A phenylalanine, set between a histidine-bearing helical turn and a glycine, is the most distinctive residue of this site on a MobA-like NTP transferase domain-containing protein from Actinomycetes. The binder is a 94-residue helical minibinder. Every structure here is modelled, and every verdict on binding is a prediction drawn from those models rather than a measurement.

Target: MARPNSTVVVIAGDESARVVAGLDGLANVRAVPRPAGDAAEQRVRAAVAQSHAAYVVHDVDPLGDVGAAWAGFFDRTAPAGTLEVAVEAALRSLRTEAAALPDYYVVLDPDALPETRRHWWFGVLAGVSPNRVVPAAADVATVRDTIGALRSGRWWPDPPDEWLRGLGRVVPDRAVLQG

Starting binder: SAAEVIYRILKRAARHLKDKERFLRLLRRIRNSPGLNDNDKTFNMGSLVRKALRESGDEEERRKFRRGIKRELRRHRGFLPPFVLFIFNYFLRD

That phenylalanine is target F122. Binder N37, N39, D40 and F43, in and just before helix 3, gather around it. Binder helix 5 lays P82, F83, F86, I87, Y90 and F91 along a surface that includes target N131, V134, P135 and D111. Each variant is made from the template, meaning the best design so far, and compared with it.

Binder P82, in helix 5, rests against target N131. What does P82S do?

Prediction: Computed binding goes down, and proline stays. The serine makes a backbone hydrogen bond with N131, which may not repay the loss of the proline ring's packing and rigidity.

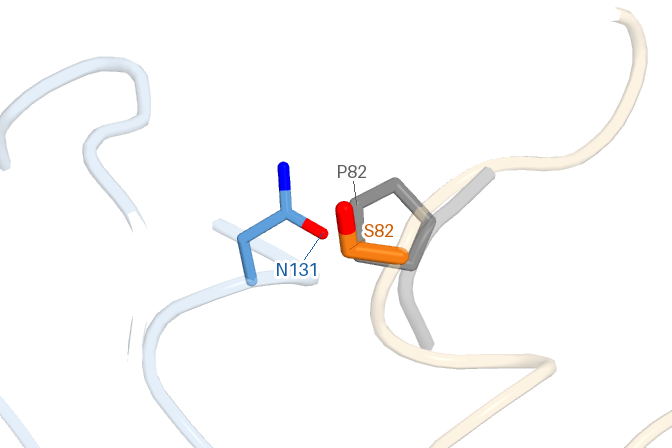
P82S beside target N131, with the old side chain gray, the new one orange and the target blue. The close-ups each come from a single predicted structure, whose polar contacts are dashed; the discussion ignores those that don't recur across predictions.

Binder F86, in helix 5, presses on target V134 and L150. How does F86L fare?

Prediction: The swap is predicted to destabilize the complex greatly and is dropped. Leucine only grazes V134 and P135 and no longer reaches L150. Although the binder gains contacts elsewhere, this hydrophobic patch seems to need the larger ring.

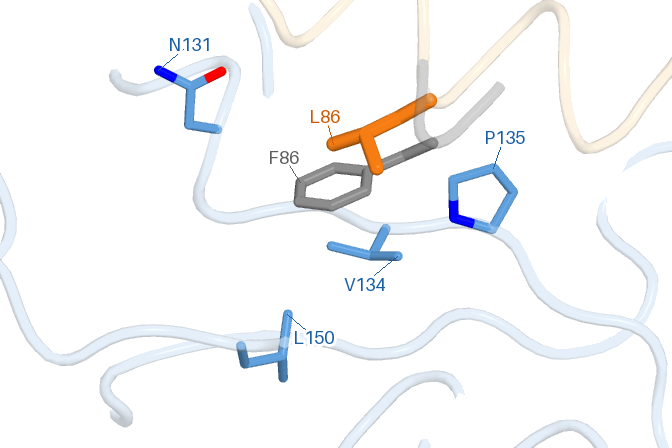
F86L with target N131, V134, P135 and L150.

Binder R29, in helix 2, just brushes target G179. What follows from R29V?

Prediction: Computed binding falls, so arginine is kept. Valine has no lasting contact with the target. Losing so faint a touch explains little, but valine's branched side chain may suit the helix poorly.

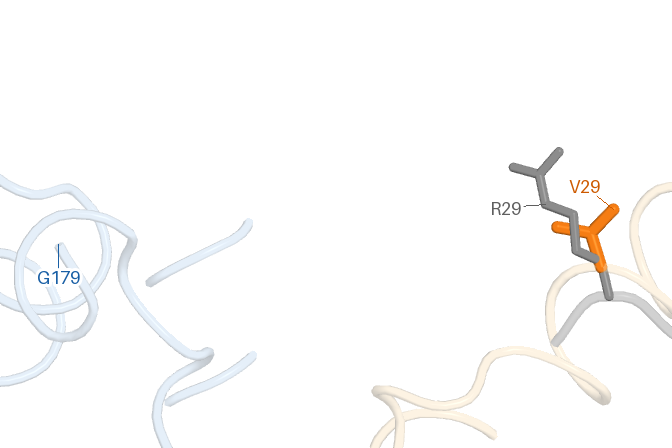
R29V near target G179.

Binder P34 sits in a loop, in glancing contact with target V176. What happens with P34W?

Prediction: Computed binding drops steeply, and the template is unchanged. The variant cannot be placed reliably on the target, so its contacts offer no explanation. Proline may shape the loop leading into helix 3, or tryptophan may be too bulky there.

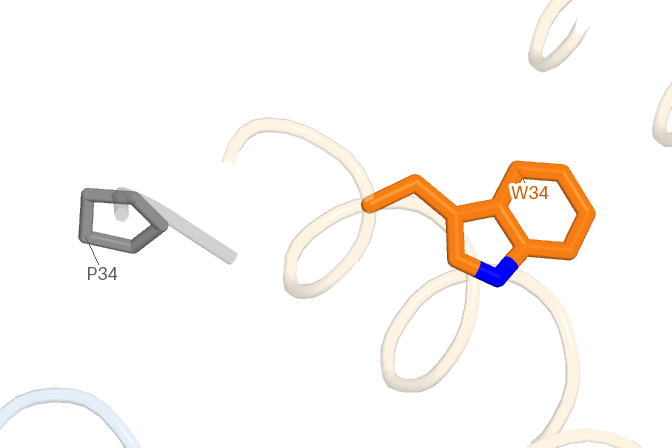
P34W laid onto the earlier design's pose, with no target residue near enough to draw.

Binder D40, in helix 3, hydrogen-bonds to target H119, lies against H119 and G123, and shares a backbone hydrogen bond with F122. What does D40Y do?

Prediction: This swap is predicted to stabilize the complex, and the variant becomes the template. Tyrosine gives up the H119 hydrogen bond but keeps the backbone one, and spreads across R118, H119, F122 and G123. Binder F83 also gains contact with target F122 and A126, while binder N39 trades its touch on P130 for a hydrogen bond to A126. A broad ring probably covers this helical face better than a short, charged side chain.

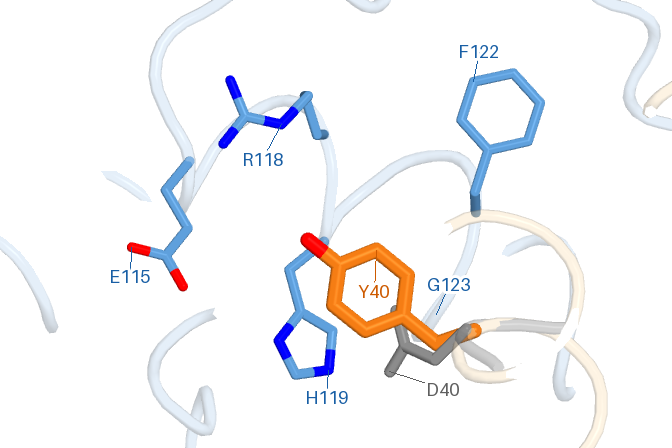
D40Y with target E115, R118, H119, F122 and G123.

Binder Y40 now covers target R118, H119, F122 and G123. How does Y40R compare?

Prediction: Computed binding goes down, and tyrosine stays. Arginine still meets R118 and H119 and keeps the backbone bond, but loses the packing against F122 and G123. It also brings its positive charge close to that of R118. Both changes plausibly contribute.

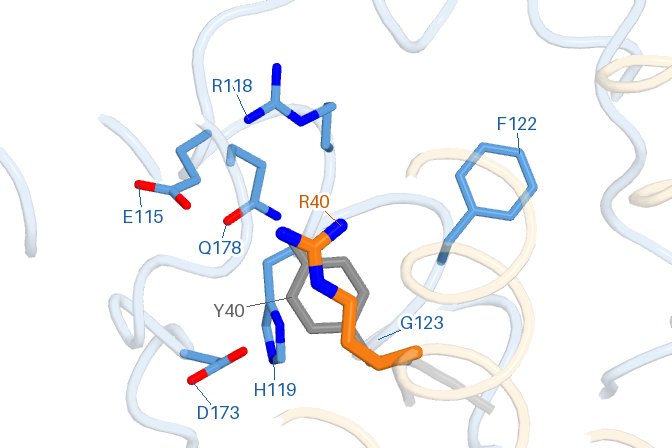
Y40R among target residues including R118, H119, F122 and G123.

In this template, binder R29 lightly touches target V176 and Q178. What comes of R29K?

Prediction: Computed binding holds about level, and the swap is not adopted. Lysine, like valine before it, makes no stable target contact. Their different outcomes, though on different templates, suggest that a long, positive, helix-friendly residue matters more here than direct contact.

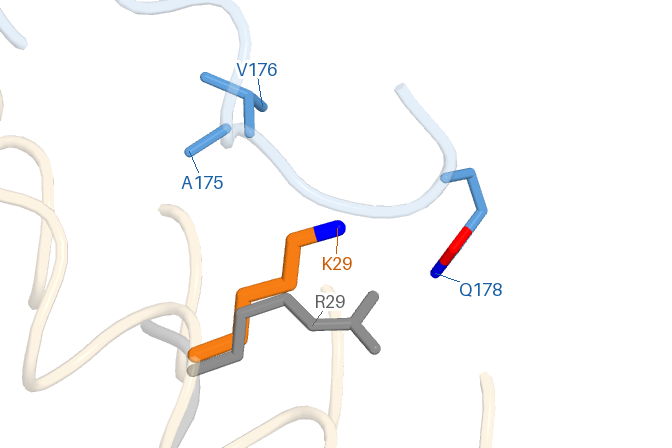
R29K near target A175, V176 and Q178.

The ring of binder Y40 lies along the target helix from R118 to G123. What is the effect of Y40Q?

Prediction: The complex is predicted to be much less stable, so Y40 remains. Glutamine packs against G123 alone, and the backbone bond to F122 is gone. It apparently covers too little of the surface, less even than arginine does.

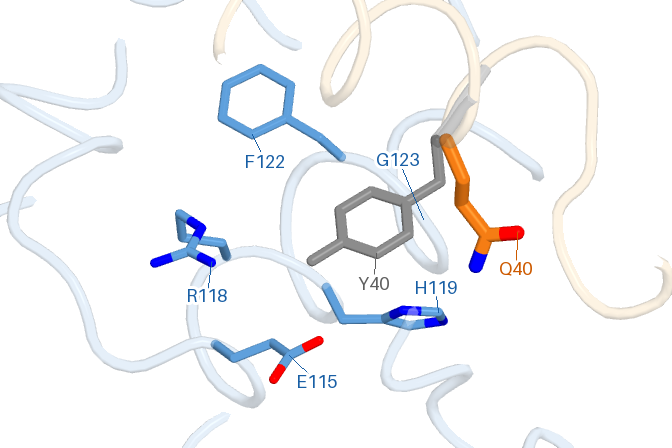
Y40Q with target E115, R118, H119, F122 and G123.

Binder Y90, in helix 5, nestles against target P110, D111, P135 and A136 and hydrogen-bonds to D111. What does Y90S do?

Prediction: Computed binding falls sharply, and the swap is discarded. No trustworthy bound arrangement emerges. Serine keeps a hydroxyl but is probably far too short to bridge these separate stretches of the target chain.

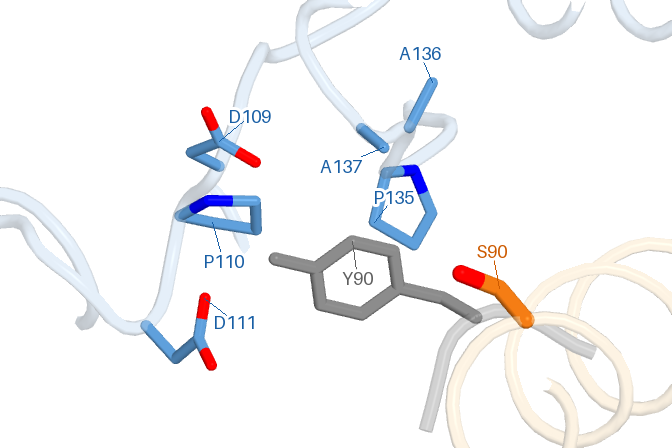
Y90S laid onto the earlier design's pose, with target residues including P110, D111, P135 and A136.

Binder R54, in helix 3, skims target D111. How does R54K fare?

Prediction: There is little change in computed binding, and the template stands. Lysine does not engage the target, and a salt bridge between binder R50 and target D111 also disappears. Neither interaction seems to carry much weight.

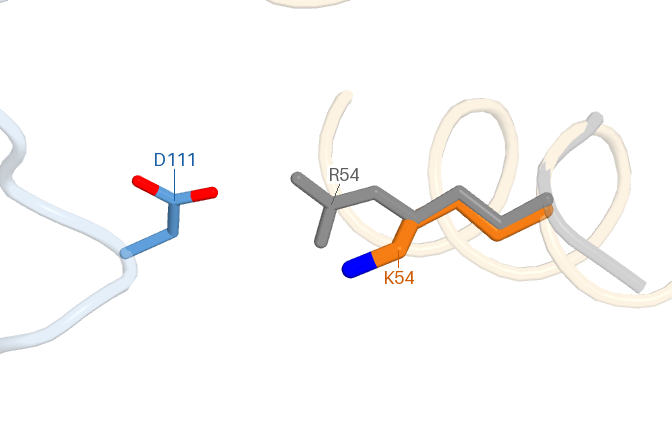
R54K near target D111.

Binder K51, also in helix 3, has no persistent contact with the target. What happens with K51N?

Prediction: The swap is predicted to leave stability about the same and is not carried forward. Asparagine finds no partner either, which probably explains why removing the charge matters so little.

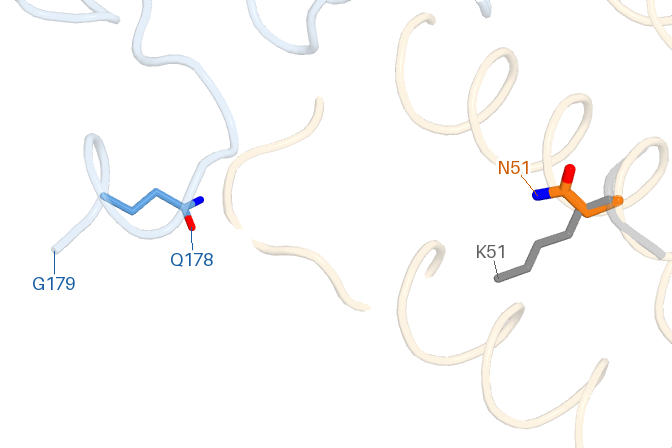
K51N with target Q178 and G179.

Binder L36, in the loop before helix 3, leans on target D173. What follows from L36D?

Prediction: Computed binding is essentially unchanged, and leucine stays. The aspartate makes no settled contact, so it may avoid repulsion by keeping clear of D173. The leucine's packing appears dispensable.

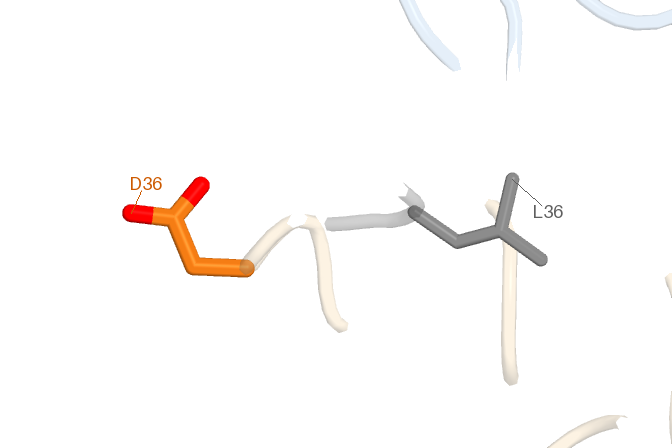
L36D with the old binder laid onto the new pose and no target residue near enough to draw.

Binder Y40 presents a hydroxyl-bearing ring to target R118, H119, F122 and G123. What does Y40F do?

Prediction: Computed binding stays about where it is, and the template keeps tyrosine. Phenylalanine preserves the same packing and the backbone bond to F122. Set beside aspartate, arginine and glutamine, this points to the aromatic ring as the useful feature, with the hydroxyl optional.

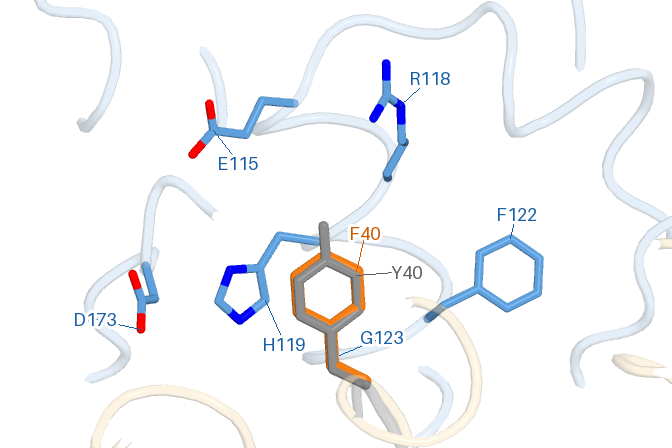
Y40F with target E115, R118, H119, F122, G123 and D173.

Binder N39, in helix 3, touches target A126 and hydrogen-bonds to its backbone. How does N39A compare?

Prediction: Computed binding goes up, and the swap joins D40Y in the template. Alanine loses the hydrogen bond but still sits against A126, while binder F83 shifts its packing from target F122 and A126 to N131. The contacts alone do not explain the gain. Alanine may fit the close approach better, favor the helix, or avoid the cost of stripping water from an amide.

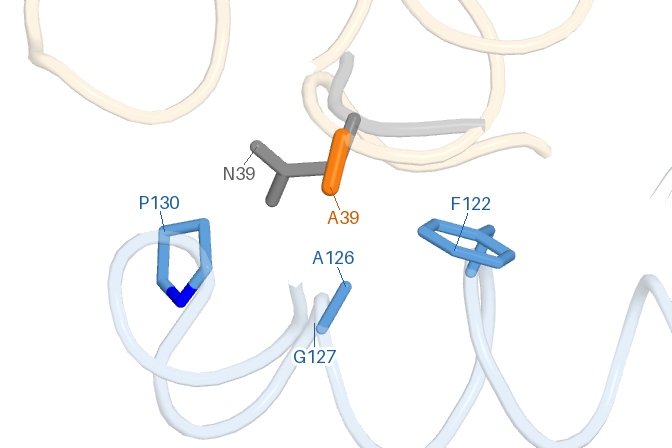
N39A with target F122, A126, G127 and P130.

Binder L26, in helix 2, lies against target G179. What is the effect of L26Q?

Prediction: The complex is predicted to be about as stable as before, and leucine is retained. Glutamine only grazes G179, while binder L36 picks up contact with target V176. Packing against the very end of the target chain probably contributes little.

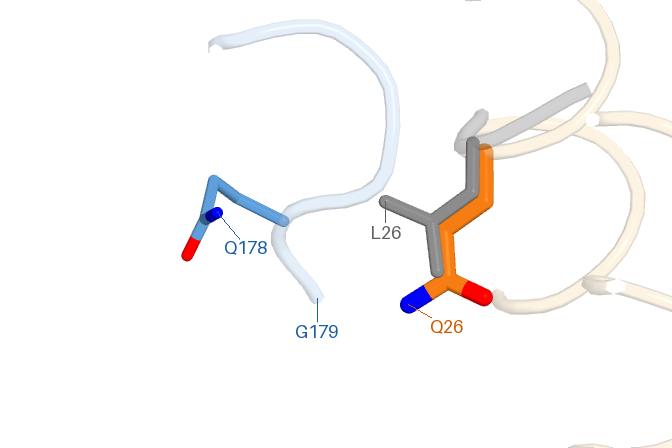
L26Q near target Q178 and G179.

The best design overall carries D40Y and N39A. Its computed binding is far above that of the starting binder, and its interface is modelled with confidence. In that model, binder Y40 also hydrogen-bonds to target E115.

Final binder: SAAEVIYRILKRAARHLKDKERFLRLLRRIRNSPGLNDAYKTFNMGSLVRKALRESGDEEERRKFRRGIKRELRRHRGFLPPFVLFIFNYFLRD

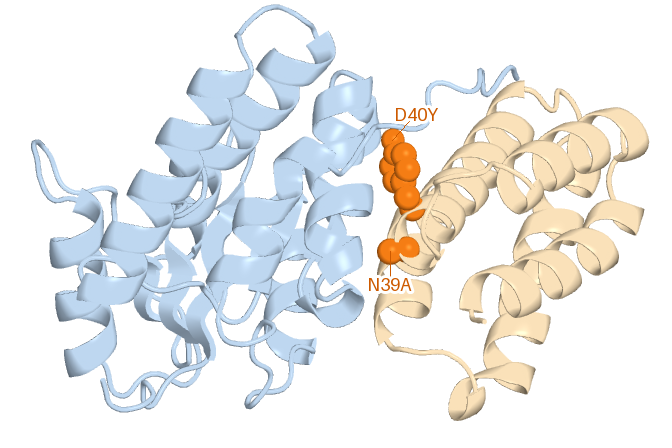
The whole final complex, with the target pale blue, the binder pale orange and the side chains changed by N39A and D40Y as orange spheres.

Against this target, the predictions favor aromatic side chains on both helix 3 and helix 5. Binder position 40 wants tyrosine or phenylalanine across target R118, H119, F122 and G123, with a small alanine at 39 facing A126. In helix 5, they favor F86 against target V134 and L150, and Y90 spanning P110, D111, P135 and A136. Binder N37, F43, F83, I87 and F91 also line the interface, but no variant tests them.

The predictions also favor keeping the binder's prolines at 34 and 82, and arginine or lysine at 29. Binder positions 26, 36, 51 and 54 tolerate the swaps tried without predicted gain. What they discourage is shrinking the rings at 86 and 90, or replacing the ring at 40 with a charged or amide side chain, including one that sets a positive charge beside target R118.